Designing a minibinder against a Listeria HNH endonuclease family protein

This site asks a binder to cover aromatic and aliphatic side chains, mostly on helices, while accommodating the charged groups and polar loops beside them. Burying the former is generally favorable, whereas burying the latter has a cost unless they find new partners. The target was an HNH endonuclease family protein from Listeria monocytogenes, possibly a single domain of it, and the binder was a 69-residue minibinder.

Target sequence: IIADDVFLNNFSSFKTTNKLGLRYILKKINDSYSKEIAVLNDNNKIHLEHIMPIKADGWDIIKEEHEEYLWKIGNLTLLGSEYNKKSTNKIFNDKKDIYEYSEVQLTRKLLDYDEWNIDVIKERQVELAELAVNIWKV

Starting binder: QSFNSGLPVKKDGKTYSLDEYFQEQLNENGIEFDDDDEDNVSEEELEFIEEIFDIFLKESRKEDKEQAQ

The predicted pose of the binder on its target:
């Protein structure tokens, strides 16, 4: 699995601000959770959600770490536009009150976390990369 | 400021990031998208865009396998 380790490392360190690319990647990961339902039906109403938000007032995060991890895929999910507007810059536990109403499986998995910080983002990046290894097989 | 790291793909002797590859494919097909207008992308355009990214990620996997040998 040496080749899988190379991709896993590259994907888990991967960072981009290309929203269409990020939405595509997260949609494919979300689809991988259900073999019977492959596609969210209304992509125009699904937005990129920063779990640790762009404006992180009230978060216990230093500036350098915020800048480094804001656009890491481990800090991102998909959320319907109505819920995305409500979530905005809230702290994580307040965001979970919104996420529990989401139908996006990727987002509902965030309910299992007690807190959201840099260590959690790093852990999730590896978890998502392990899924990605199986999604983009050649 | 764009942060482009990881997932390199070689094409025609050049190495591309995801962002570079995406822009190159748009240019080759005469397509322009504004990232701020992602909600105004037609279903046909979205399918084409997603195909670009699918190819990119599979090519990245292909390159990793070749390097691992």
């Amino acid at each position: 699995i040496i080749a899988d380790d190379v991709f896993l490392n590259n994907f888990s360190s991967f960072k981009t601000t290309n929203k269409l690319g990020l939405r595509y990647i997260l949609k494919k990961i979300n689809d991988s959770y259900s073999k019977e339902i492959a596609v969210l039906n209304d992509n125009n109403k699904i937005h990129l959600e920063h779990i640790m938000p762009i404006k992180a007032d009230g978060w216990d995060i230093i500036k350098e770490e915020h800048e480094e991890y804001l656009w890491k895929i481990g800090n991102l999910t998909l959320l319907g536009s109505e819920y995305n507007k409500k979530s905005t810059n809230k702290i994580f536990n307040d965001k979970k009150d919104i996420y529990e109403y989401s139908e996006v499986q990727l987002t509902r998995k965030l309910l299992d976390y007690d807190e959201w910080n840099i260590d959690v983002i790093k852990e999730r990046q590896v978890e998502l990369a392990e899924l990605a290894v199986n999604i983009w097989k050649v | 400021q764009s942060f482009n790291s990881g997932l390199p793909v070689k094409k025609d002797g050049k190495t591309y990031s995801l962002d570079e590859y995406f822009q190159e494919q748009l240019n080759e097909n005469g397509i322009e998208f504004d990232d701020d207008d992602e909600d105004n992308v037609s279903e046909e355009e979205l399918e084409f865009i997603e195909e670009i990214f699918d190819i990119f990620l599979k090519e990245s996997r292909k390159e990793d396998k070749e390097q691992a040998q």

At the start, the binder's second helix lay across target F7, L20, Y24, I25 and W136, while its N-terminal loop and first helix met the target loop from F14 to N18. Each candidate was made from, and compared with, the best design so far, the incumbent. All structures and outcomes here come from computational prediction, with no assay behind them.

The first candidate, R61Y, improved predicted binding and became the incumbent. In the binder's second helix, the arginine had formed a salt bridge with target D4 and hydrogen bonds to the backbone of target V133 and W136. The tyrosine gave these up but hydrogen-bonded to D4, kept the packing on target F7 and V138, and added A3 and K137. A ring tipped with a hydroxyl probably suits this largely nonpolar patch with an acid at its edge.

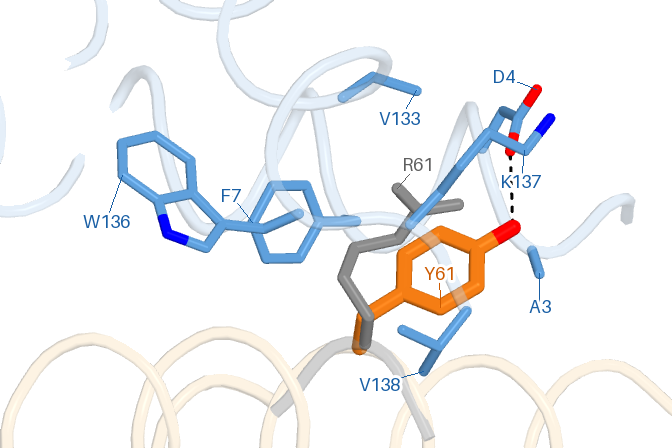
R61Y beside target A3, D4, F7, W136 and V138, with the old side chain gray, the new one orange and target residues blue. Here and below, any dashes link polar atoms that lie close in one sampled model; some don't hold up in repeat predictions, and the text doesn't count them.

Q1D+A68W left predicted binding unchanged and was set aside. Binder position 1 had no steady contact with either side chain. Near the end of the second helix, A68 had rested on target I2 and A3, and the tryptophan lay on I2 and V6 instead. The much larger side chain seems merely to have exchanged one nonpolar contact for another.

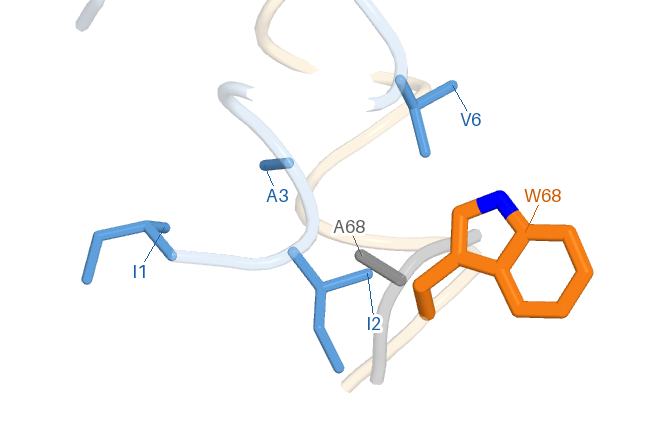
A68W near target I1, I2, A3 and V6.

With F33Q+K62R, predicted affinity was lower, and the incumbent stayed. The binder's loop residue F33 had packed against target L20, which the glutamine only grazed, while position 62 touched target V138 as either lysine or arginine. Binder F53 also lost L20, and binder E38 lost its salt bridge to target R23. Poorer cover of L20 is a plausible cause, though neither mutation was tested alone.

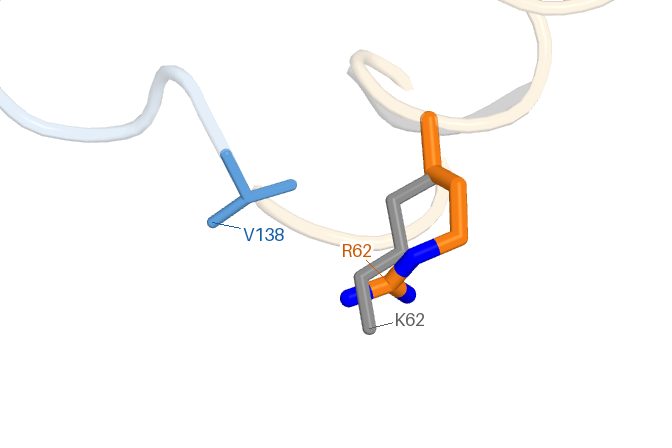
K62R next to target V138.

S5D+E38D made no appreciable difference to predicted binding and was not kept. Binder position 5 went from brushing target N10 to brushing S13, F14 and K15, without a firm hold. At binder loop position 38, the shorter acid preserved the salt bridge to target R23 and shifted its packing from K19 to L20, leaving the chemistry much as before.

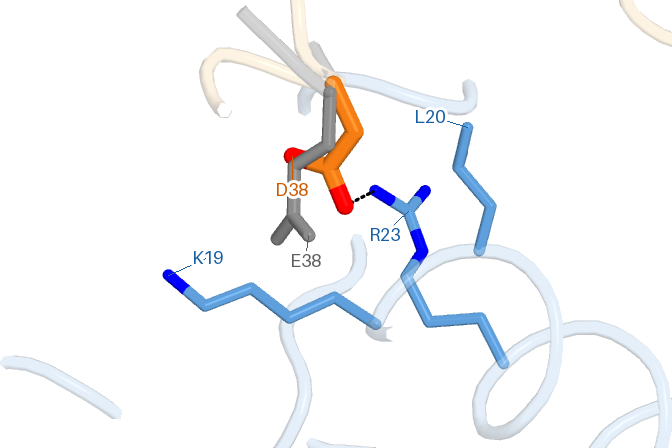
E38D with target K19, L20 and R23.

Predicted affinity stayed level with L57F, so the incumbent kept its leucine. From the middle of the second helix, both side chains reached the same hydrophobic cluster of target F11, Y24, I25 and W136. The ring was accommodated, but it found no additional partner.

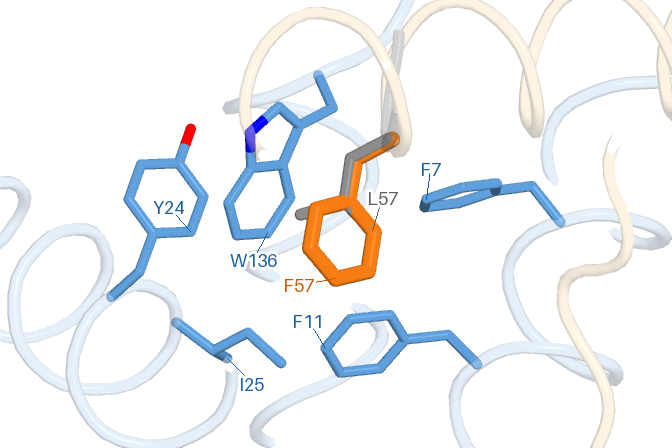
L57F among target F7, F11, Y24, I25 and W136.

S5E+D19S gave stronger predicted binding, and both mutations were carried forward. Where the serine had hardly met the target, binder E5 made a backbone-to-backbone hydrogen bond with target K15, packed along K15 and T16, and hydrogen-bonded to T16. In the first helix, S19 retained the aspartate's hydrogen bond to target T16. Glutamate may have the reach that aspartate lacked at position 5, but removing a nearby negative charge at position 19 could also have helped.

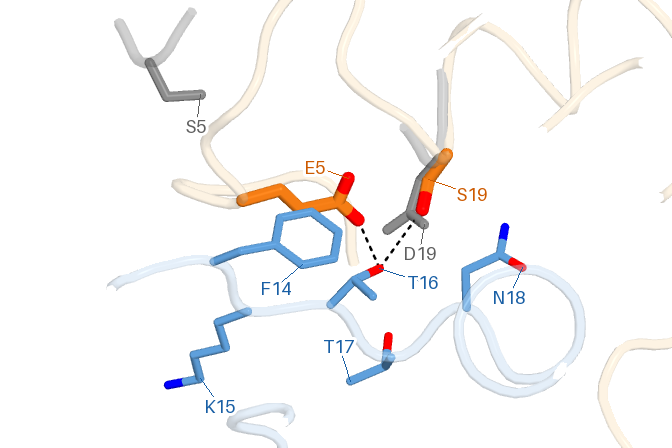
S5E+D19S along target F14 to N18, with the old binder laid onto the new pose.

S60G reduced predicted binding and was dropped. Both serine and glycine only skimmed target F7, so the local contacts do not explain the result. Farther away, binder E5 and S19 lost their hydrogen bonds to target T16. Glycine is a poor helix former, and it may have loosened the second helix enough to disturb how the binder sat.

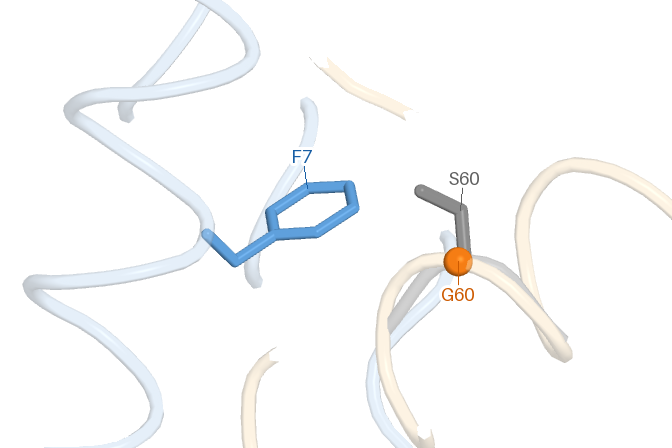
S60G beside target F7.

For K58F+K62L, predicted binding was far weaker, and the incumbent stood. In the second helix, K58 had lain against target W136 and V138, and K62 against V138. The mutant could not be placed reliably on the target, so its contacts are unknown. Lysine offers a hydrocarbon stem for packing and a charged tip that can stay in water, perhaps a better match for this edge than purely hydrophobic side chains.

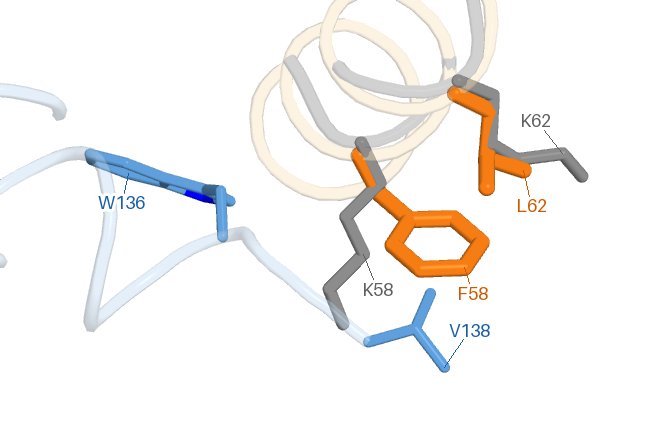
K58F+K62L with target W136 and V138.

I49A+K65R had no clear effect on predicted affinity and was not adopted. Trimming binder I49, in the second helix, removed most of its contact with target L20. R65 did what the lysine had done, packing on target A3 and hydrogen-bonding to the backbone of V138. Unless the mutations offset each other, the isoleucine's contact was worth little.

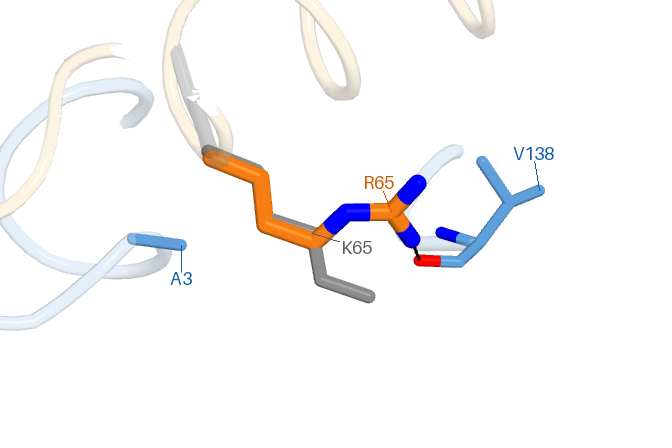
K65R near target A3 and V138.

After D36S, predicted binding was unchanged, as was the incumbent. This binder loop position made no lasting contact as either aspartate or serine, so removing its charge apparently mattered little to the interface.

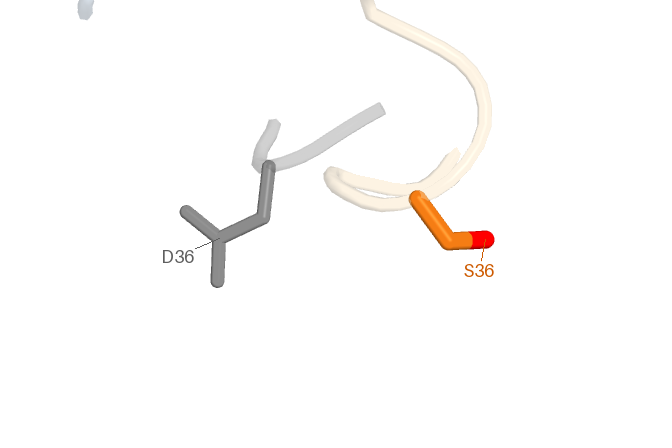
D36S, with the old binder laid onto the new pose and no target residue close enough to draw.

D39S+E43D left predicted affinity where it was, and neither mutation was retained. The binder's loop residue D39 had made a glancing contact with target H47, which the serine lost. Position 43, in the second helix, had no steady partner with either acid, so little was at stake in either place.

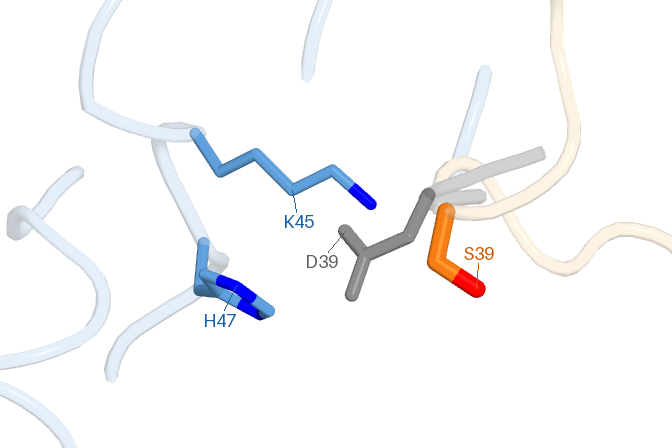
D39S near target K45 and H47.

K58W+S60Y greatly reduced predicted binding and was discarded. It replaced the lysine lying on target W136 and V138, and the small serine near target F7, with bulky aromatics. No trustworthy bound arrangement emerged from which to read new contacts. Crowding at position 60 is one possibility, and loss of K58, shared with K58F+K62L, is another.

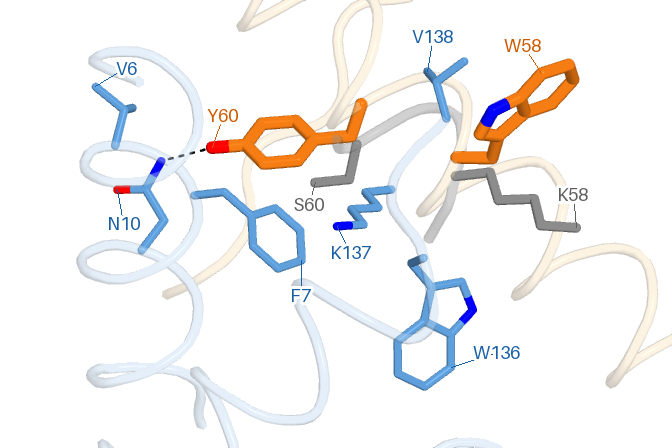
K58W+S60Y with target V6, F7, N10, W136 and V138.

Predicted affinity was much lower with Y61L+Q69I, which left the incumbent in place. The leucine packed on target F7, V133 and W136, but lost the tyrosine's contacts with A3, K137 and V138 and its hydrogen bond to D4. Binder K62 also let go of target V138, and binder D64 of target N10. Since the binder's terminal position 69 had no steady contact before or after, Y61L is the likelier cause, suggesting that hydrophobicity alone is insufficient at 61.

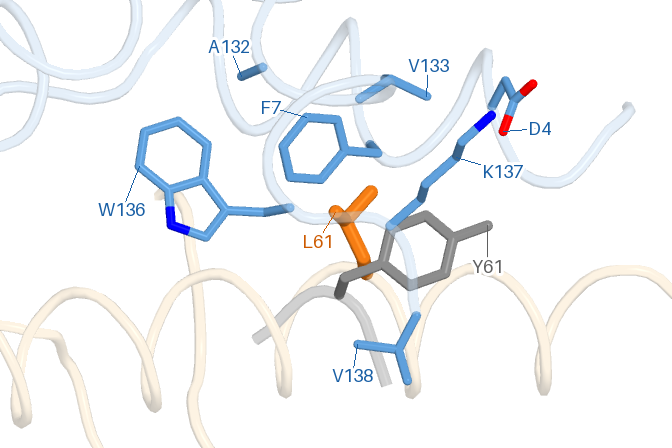
Y61L among target D4, F7, V133, W136 and V138.

L18F+E38D weakened predicted binding and was not kept. In the first helix, the phenylalanine retained the leucine's contacts with target F14 and N18 and added T16, G21 and I25. Binder D38 settled on target L20, where the glutamate had only brushed K19, L20 and R23. These added contacts do not account for a loss. E38D had appeared in a neutral pair earlier, so suspicion falls on the ring, which may fit awkwardly against the target loop.

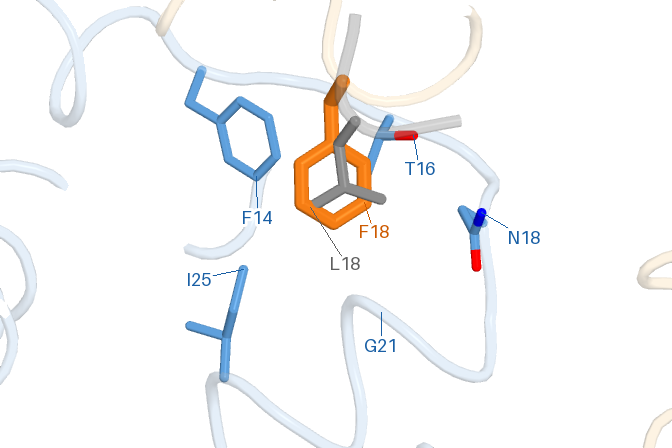
L18F with target F14, T16, N18, G21 and I25.

With L57F+S60A, predicted affinity was higher, and this candidate became the incumbent. F57 kept the leucine's contacts with target Y24, I25 and W136 and extended to F11 and F14. A60, like the serine, scarcely touched target F7. Binder D54 gained a backbone hydrogen bond with target Y24, while binder S19 lost its bond to target T16. Alanine favors helices and may have steadied the ring in the aromatic cluster, consistent with the loss seen for glycine. However, L57F alone had been neutral before S5E+D19S was adopted, so the gain could reflect the alanine, the changed background or both.

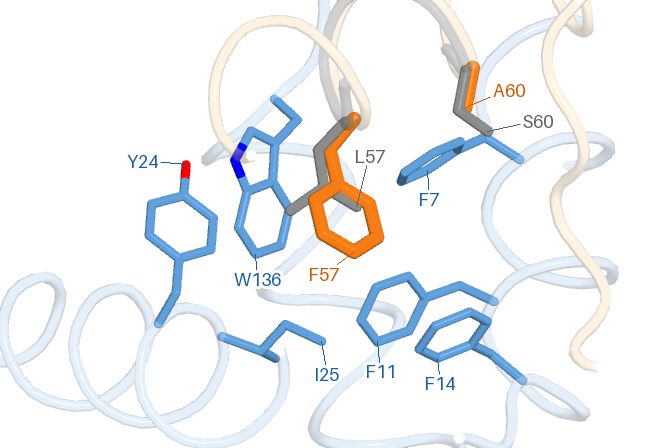
L57F+S60A facing target F7, F11, F14, Y24, I25 and W136.

F3Q+E5Q lowered predicted affinity and was rejected. In the binder's N-terminal loop, F3 had lain along target K15, T16 and T17, which the glutamine barely reached. Q5 kept the backbone hydrogen bond and packing with target K15 but lost its hold on T16. Both mutations loosened contact with the same target loop, and either could have contributed.

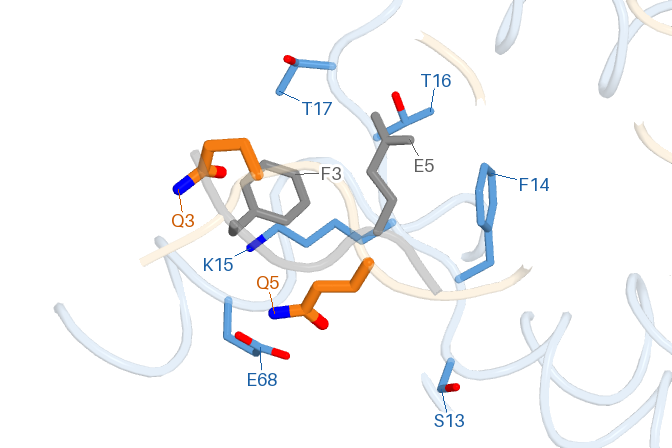
F3Q+E5Q along target S13 to T17.

Predicted binding did not shift appreciably with N27D+K65R, and the incumbent remained. Position 27, in the first helix, had no stable target contact as amide or acid. Arginine at 65 again reproduced the lysine's contacts with target A3 and the V138 backbone.

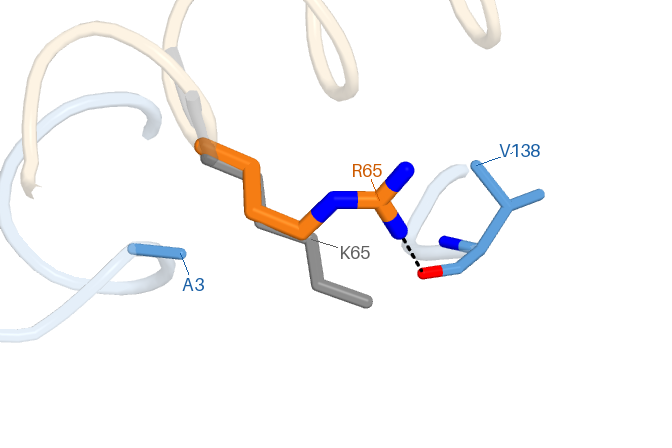
K65R beside target A3 and V138.

D39L+E50D gave about the same predicted affinity and was passed over. The leucine moved the binder loop's contact from target K45 to H47, and the shorter acid in the second helix still packed on target Y24. Neither position appeared to depend on its exact side chain.

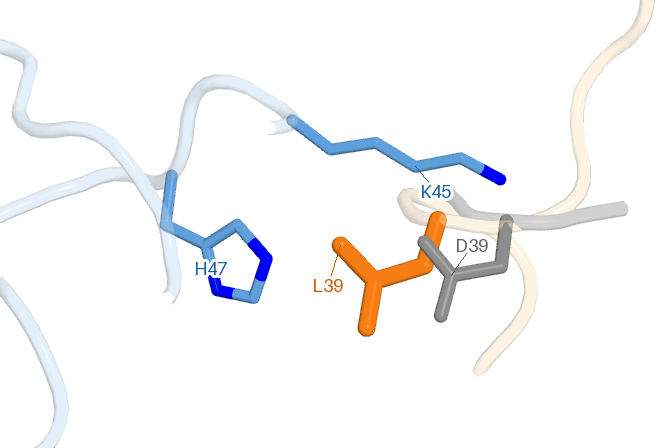
D39L with target K45 and H47.

K65R on its own left predicted binding unchanged, so the lysine stayed. Packing on target A3 and the hydrogen bond to the backbone of target V138 both persisted. As the paired candidates had suggested, either long, basic side chain seems able to fill this role.

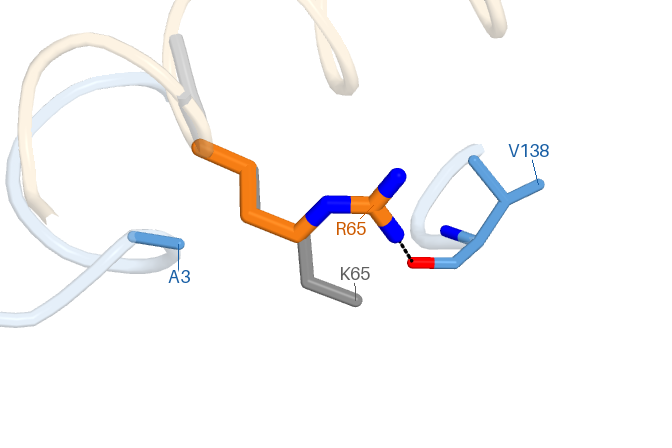
K65R shown with target A3 and V138.

The best design overall was therefore the one reached with L57F+S60A, which carried S5E+D19S+L57F+S60A+R61Y relative to the start. Its predicted binding was far stronger than that of the starting binder, and its interface was modelled with confidence.

Final binder: QSFNEGLPVKKDGKTYSLSEYFQEQLNENGIEFDDDDEDNVSEEELEFIEEIFDIFFKEAYKEDKEQAQ

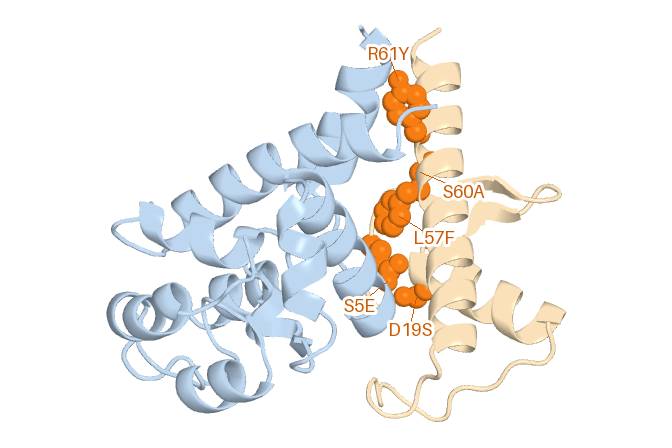
The whole final complex, with the target pale blue, the binder pale orange and side chains that differ from the start as orange spheres.

For this target, the predictions favor a helix that lays aromatic side chains across the hydrophobic surface. Binder F53 covers target L20, G21 and Y24, and binder F57, accompanied by a small, helix-forming alanine at 60, fills the cluster of target F11, F14, Y24, I25 and W136. The clearest single preference is tyrosine at 61, which packs on target A3, F7 and V138 while hydrogen-bonding to D4. Near the target's C-terminus, the predictions support keeping the lysines at binder 58 and 62, with either lysine or arginine at 65.

They also favor a second hold on the target's F14 to N18 loop, through binder F3, a glutamate at 5 paired with serine at 19, and a leucine at 18, although these preferences all come from paired mutations. Binder L7, never varied, packs nearby on target F7, N10, F11 and F14. Binder positions 1, 27, 36, 39 and 43 tolerated change without benefit. The changes to avoid are glycine at 60 and, with less certainty about individual blame, leucine at 61, hydrophobic replacements for K58 and K62, bulky rings at 18 or 60, and glutamine in place of F3, E5 or F33.